Scientist: The target is an HTH arsR-type domain-containing protein from Actinophytocola sp.: MDHDEVAERRFDVSRALDNRVRLAVLCALAAGDVPVADLVERMGGTVPGHLTVLRAAGLVDTGLAGRVRLASLHVVALLRALDAVASVERQPSG

The starting binder is a nanobody, numbered sequentially along its chain: QVQLQESGGGLVQAGGSLRLSCKASGITLSNYPTTWYRQAPGKERELVALILTDGLTSTVDSVKGRFTISRDNVQNTVYLEMNNLKPEDTAVYYCNAQSPYGPTQYWGQGTQVTVSS

Predicted starting complex, target first:
Amino acid sequence: MDHDEVAERRFDVSRALDNRVRLAVLCALAAGDVPVADLVERMGGTVPGHLTVLRAAGLVDTGLAGRVRLASLHVVALLRALDAVASVERQPSG
Amino acid sequence: QVQLQESGGGLVQAGGSLRLSCKASGITLSNYPTTWYRQAPGKERELVALILTDGLTSTVDSVKGRFTISRDNVQNTVYLEMNNLKPEDTAVYYCNAQSPYGPTQYWGQGTQVTVSS
Repeated sequence: MDHDEVAERRFDVSRALDNRVRLAVLCALAAGDVPVADLVERMGGTVPGHLTVLRAAGLVDTGLAGRVRLASLHVVALLRALDAVASVERQPSG
Repeated sequence: QVQLQESGGGLVQAGGSLRLSCKASGITLSNYPTTWYRQAPGKERELVALILTDGLTSTVDSVKGRFTISRDNVQNTVYLEMNNLKPEDTAVYYCNAQSPYGPTQYWGQGTQVTVSS
């Protein structure tokens, strides 16, 4: 994969992460795959649309028996990195 | 104009079967996640089954093994095949299509299913 393709995919990933419901879905999947119907019951009727966006960005994958999961361990690492950055105490007027 | 039209409801004895249809015009259902909901009198609308754009289906536990959702892309129609019906399945059944890239949702007007004991 060349550098232009990586840059386009990086942009797609960042746009997919720019939504509170999509972030919550990703966090719910961090512990293992989940039936889509369960996600809808927990998080509401917009979840199927959000899963479409997340799949197009390569962040989730479909599993057996109507279940979805994070697409790879790289997505787990991404979520941990986001948490690490968000947890850093910001310096006033640094 | 986008329309979803449910059909196939009616009165059926417990243990019987029905197949609901949700025919769409103005959109292509293979591009929209599609969901069946139901609402019994005095209760909140509840999820029954869904089908994603890639064809993955998911159903709630209370109907698992009895209800099957499917899509016919040629007819632009989503189906809910309901078997071994129980009185607790009595409700108005609604079809929903959701845009993946915005807030827009489309709803049908519903079809009544009544299961007598």

Colleague: Every structure and outcome here is computed, not measured.

Scientist: Does L56->S, in the binder's CDR2, make it a better or a worse binder?

Colleague: A worse one, by prediction. L56 rests against target T62 and G66, whereas the serine variant has no reliable placement. Serine may simply be too short to reach that patch.

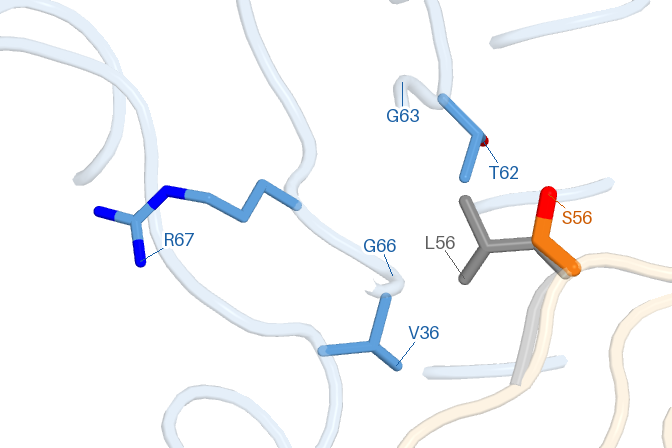
L56->S near target T62 and G66, with the old side chain gray, the new one orange and target residues blue. Only one of the repeated predictions is pictured each time, with dashes for its possible hydrogen bonds; a bond that most other predictions lack is treated as absent in the text.

Scientist: Imagine the starting design with L56->W + S58->A. How would its affinity compare?

Colleague: Predicted affinity is lower, so the start remains the incumbent, our best so far. W56 keeps leucine's contacts, reaches target R55, and hydrogen bonds to target T62 and G63. But S58 lies against target V36 and A37 and hydrogen bonds to the A37 backbone, while A58, lacking a hydroxyl, touches only target G66. Binder framework residue L47 also loses target A37. Those losses may outweigh the gains, though neither substitution is tested alone.

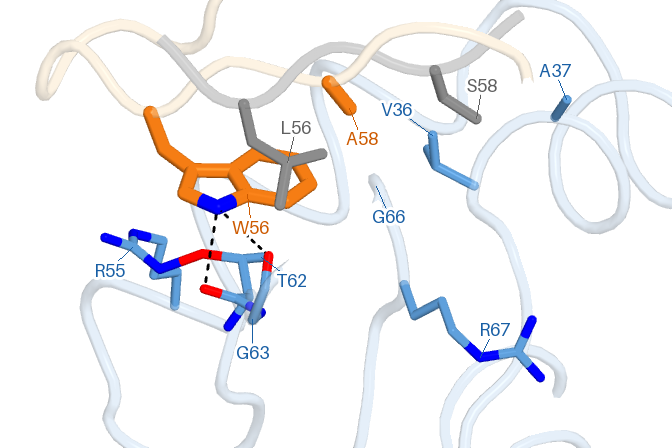
L56->W + S58->A with target V36, A37, R55, T62, G63 and G66.

Scientist: Tell me whether S99->R, in CDR3, leaves it binding better or worse.

Colleague: Better, as modelled, and this variant becomes the incumbent. The contacts don't explain why. S99 only grazes target G49, R99 finds no consistent partner, and binder P100 loses its contact with G49.

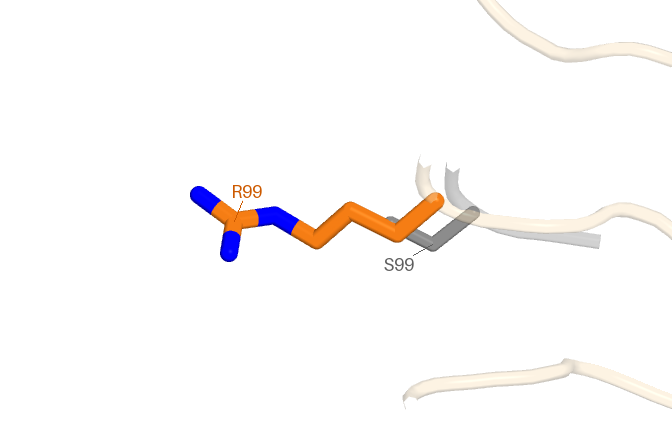
S99->R, with no target residue near enough to draw.

Scientist: With R99 carried forward, does T57->S + T59->I retain less affinity than the incumbent?

Colleague: Yes, far less is predicted. These CDR2 threonines make only glancing contact, T57 with target G66 and T59 with target A37. The variant has no dependable binding geometry, and such light contacts hardly account for the drop.

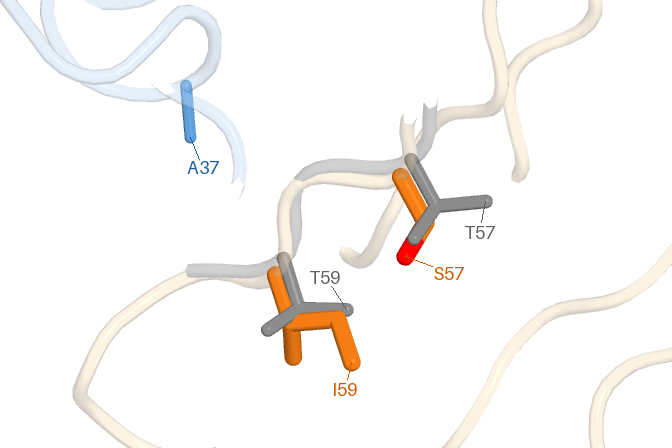
T57->S + T59->I beside target A37.

Scientist: Is T59->L alone predicted to be an improvement?

Colleague: No, a large step backward. Threonine just brushes target A37, yet with leucine the binder's placement becomes uncertain. Both trials that put a larger, purely hydrophobic side chain here fare badly, so threonine's size or hydroxyl may support the local structure.

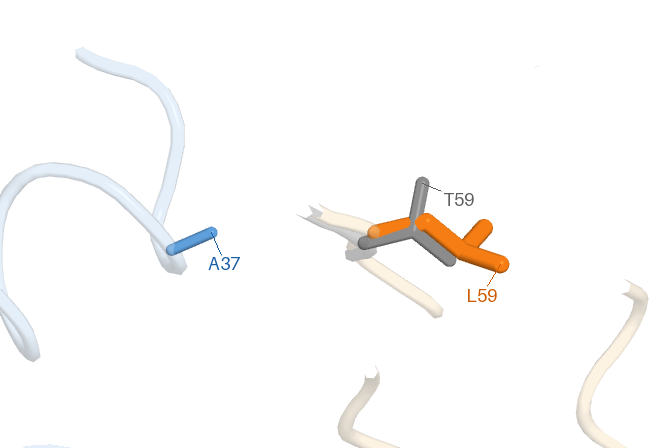
T59->L beside target A37.

Scientist: Do the CDR2 substitutions L50->Y + S58->M give a better or a worse binder?

Colleague: A far worse one, in the prediction. In the incumbent, L50 makes a hydrophobic contact with target V36, and S58 hydrogen bonds to the backbone of target A37. No convincing complex emerges for the variant. Methionine cannot replace the hydroxyl, and either larger side chain might crowd this helix.

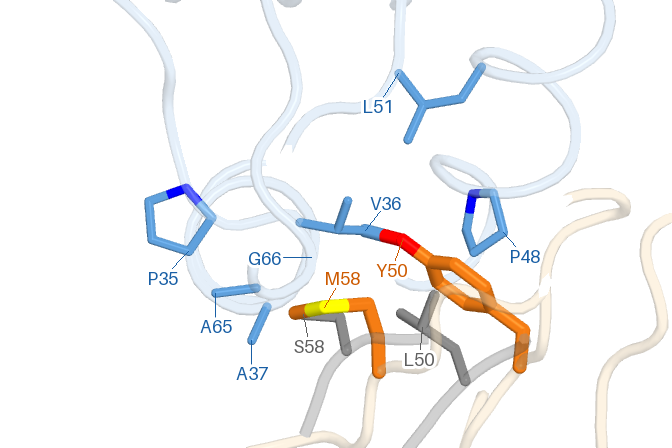
L50->Y + S58->M near target P35, V36, A37 and P48.

Scientist: Suppose the incumbent changes only by S58->Y + Y101->R. How does affinity compare?

Colleague: It is expected to be much lower. The pair replaces the serine bonded to target A37 and the CDR3 ring lying against target V53. The new contacts can't be read reliably, but tyrosine may be too bulky at the first site, and charged arginine a poor partner for valine at the second.

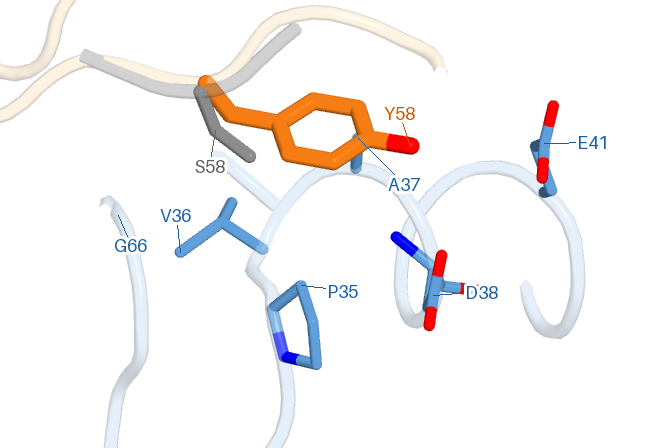
S58->Y near target V36, A37 and E41, with the variant overlaid on the earlier design's pose.

Scientist: Does Y101->H by itself leave binding better or worse?

Colleague: Far worse, as computed. Y101 covers target V53, and with histidine there is no trustworthy bound arrangement. A ring alone seems insufficient: histidine is smaller and more polar, and probably offers valine less hydrophobic surface.

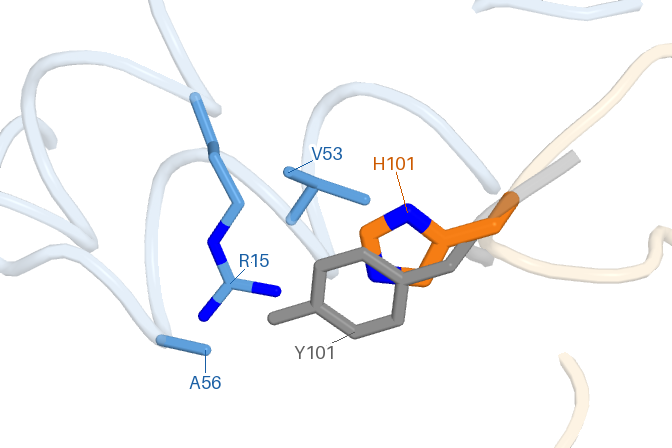
Y101->H with target R15, V53 and A56.

Scientist: Does the neighboring substitution, P100->V, retain less affinity than the incumbent?

Colleague: Yes, much less by prediction. P100 sits against target T52, while the valine variant settles into no clear position. Valine is similar in size but lacks the ring that restrains the backbone, so proline may be holding CDR3 in shape.

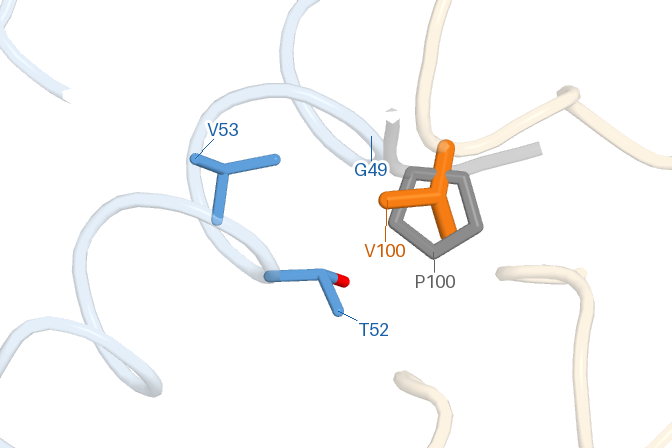
P100->V with target G49, T52 and V53.

Scientist: Is S58->Y + P100->I predicted to improve on the incumbent?

Colleague: No, it is a long step backward. It replaces both the serine that bonds to target A37 and the proline that meets target T52, leaving the complex uncertain. That fits a need for small size at 58 and rigidity at 100, without separating their effects.

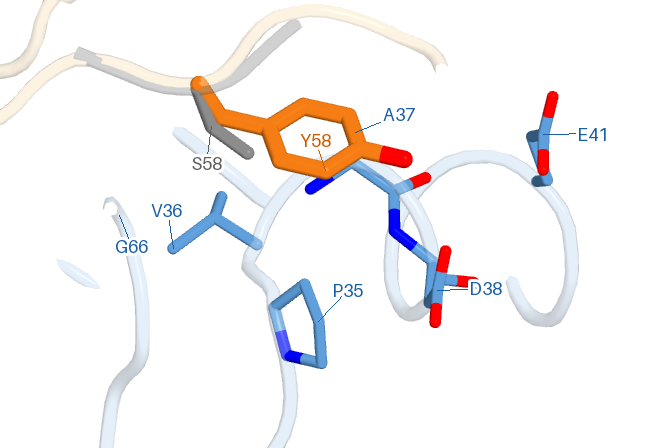
S58->Y beside target V36, A37 and D38, with the variant superimposed on the earlier design's pose.

Scientist: Would L56->E + S58->Y make a better or a worse binder?

Colleague: A much worse one is predicted. The incumbent touches target T62 and G66 through L56 and bonds to target A37 through S58, but the variant cannot be placed with confidence. Burying glutamate's charge could be costly. Tyrosine at 58 is again suspect, although it always comes with another substitution.

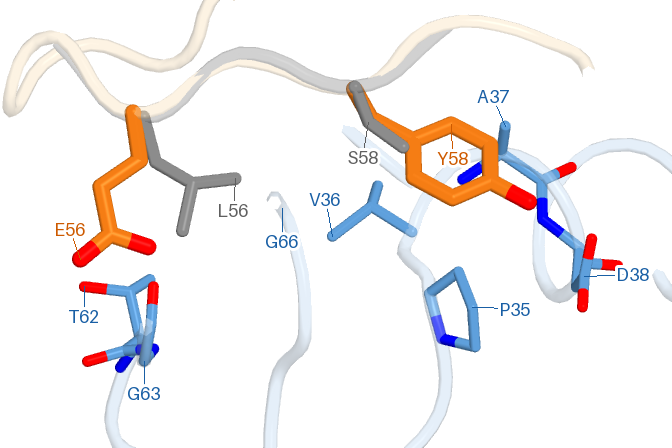
L56->E + S58->Y near target A37, T62 and G66, with the variant laid onto the earlier design's pose.

Scientist: Imagine T53->D + L56->Q, both in CDR2. How would affinity compare with the incumbent's?

Colleague: Modelled affinity is higher, and both substitutions join R99 in the new incumbent. Where T53 hydrogen bonds to target R55, D53 forms a salt bridge with it, and also touches and hydrogen bonds to target T52. Q56 keeps leucine's contact with target T62 but gives up G66. Meanwhile, binder L52 gains target V36 and T62, and binder T57 makes a backbone-to-backbone hydrogen bond with target G66. Pairing a negative charge with arginine is a plausible source of the gain, but the credit belongs to the pair.

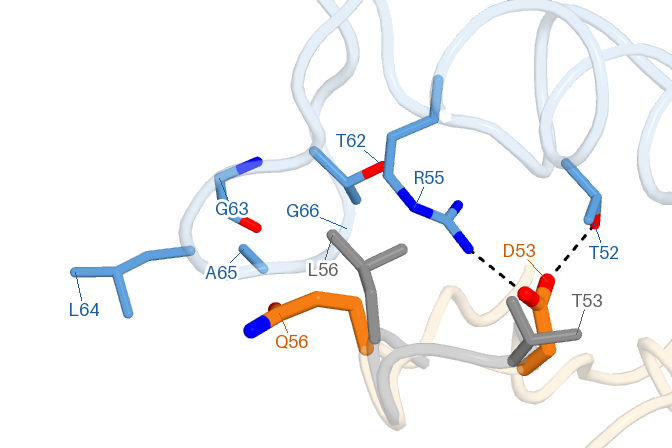
T53->D + L56->Q with target T52, R55, T62 and G66.

Scientist: Tell me whether L52->S leaves this new incumbent binding better or worse.

Colleague: Far worse, according to the prediction. From CDR2, L52 spans target V36, P48 and T62. The serine variant has no well-defined fit, probably because a small polar side chain cannot fill that largely nonpolar space.

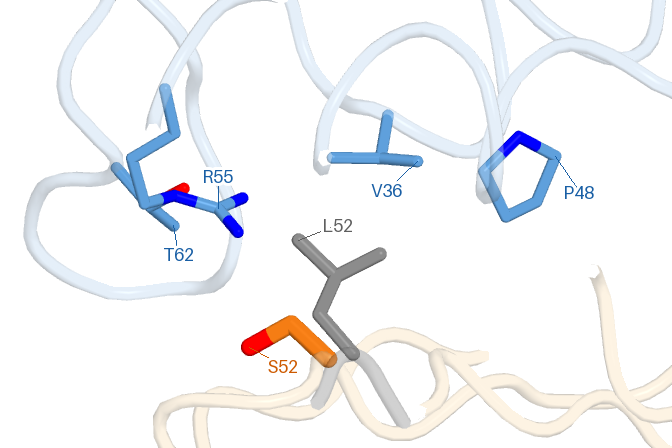
L52->S among target V36, P48, R55 and T62.

Scientist: Does P33->M, in CDR1, retain less affinity?

Colleague: Yes, computed affinity falls sharply. Binder P33 nestles against target P48, and the methionine variant yields no credible docking. A long, flexible side chain may spoil that compact fit, or the loop may need proline's stiffness.

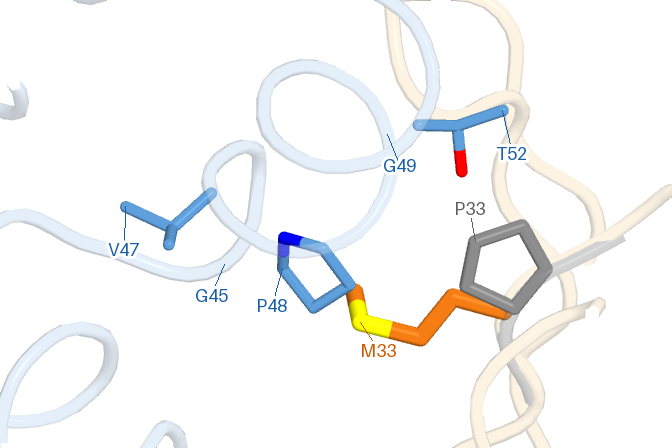
P33->M near target V47, P48 and G49, with the variant overlaid on the earlier design's pose.

Scientist: Is D53->Q + Q56->Y predicted to be an improvement?

Colleague: No, a major step backward. D53 engages target T52 and R55, and Q56 touches target T62, but where their replacements sit is unclear. Glutamine can hydrogen bond yet cannot form the salt bridge, and tyrosine may be too bulky at 56. Either could contribute.

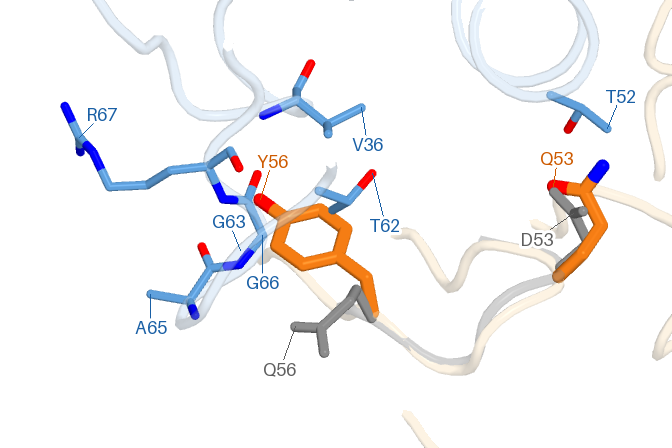
D53->Q + Q56->Y near target T52, T62 and G66, with the variant superimposed on the earlier design's pose.

Scientist: Does D53->L alone make a better or a worse binder?

Colleague: A far worse one, as predicted. Leucine has roughly aspartate's shape, but can supply neither the hydrogen bond to target T52 nor the salt bridge to target R55, and no reliable complex results. That suggests this position needs polar chemistry.

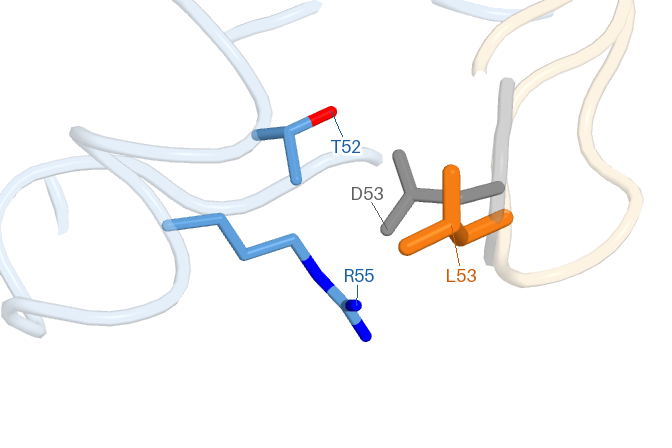
D53->L beside target T52 and R55.

Scientist: Which design comes out best overall?

Colleague: The one carrying T53->D + L56->Q + S99->R. It is predicted to bind far better than the start, with moderate confidence in the modelled interface. Its sequence is: QVQLQESGGGLVQAGGSLRLSCKASGITLSNYPTTWYRQAPGKERELVALILDDGQTSTVDSVKGRFTISRDNVQNTVYLEMNNLKPEDTAVYYCNAQRPYGPTQYWGQGTQVTVSS

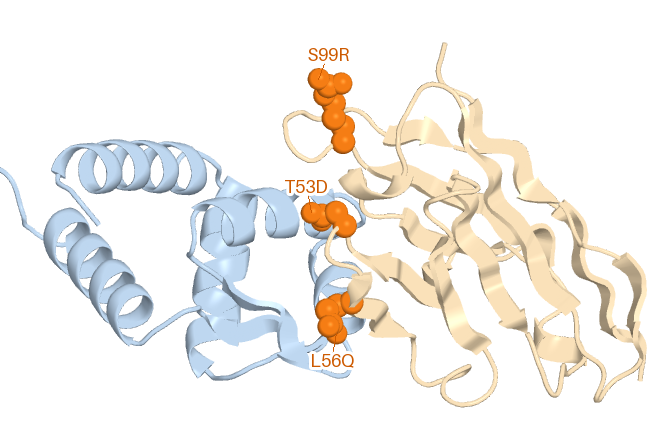
The whole final complex, with the target pale blue, the binder pale orange and the side chains changed from the start as orange spheres.

Scientist: So what does this target want from a binder?

Colleague: The predictions favor nonpolar side chains against its helices: binder L47 on target A37 and V40, L50 on target V36, L52 across target V36, P48 and the strand residue T62, and P33 on target P48. Beside that patch they favor negative charge, with binder D53 and D54 both pairing with target R55. Binder Q56 and the T57 backbone meet the target's strands, while a small hydroxyl side chain at binder 58 reaches the backbone of target A37.

In CDR3, Q98 lies against target T46 and G49, and the predictions favor proline at 100 against target T52 and tyrosine at 101 against target V53. They also prefer binder R99 and T59, for reasons the contacts don't reveal.

They argue against serine at binder 52 or 56, leucine at 53 or 59, histidine at 101, and replacing the prolines at 33 and 100. Replacing S58 also looks unfavorable, though that evidence comes only from paired substitutions.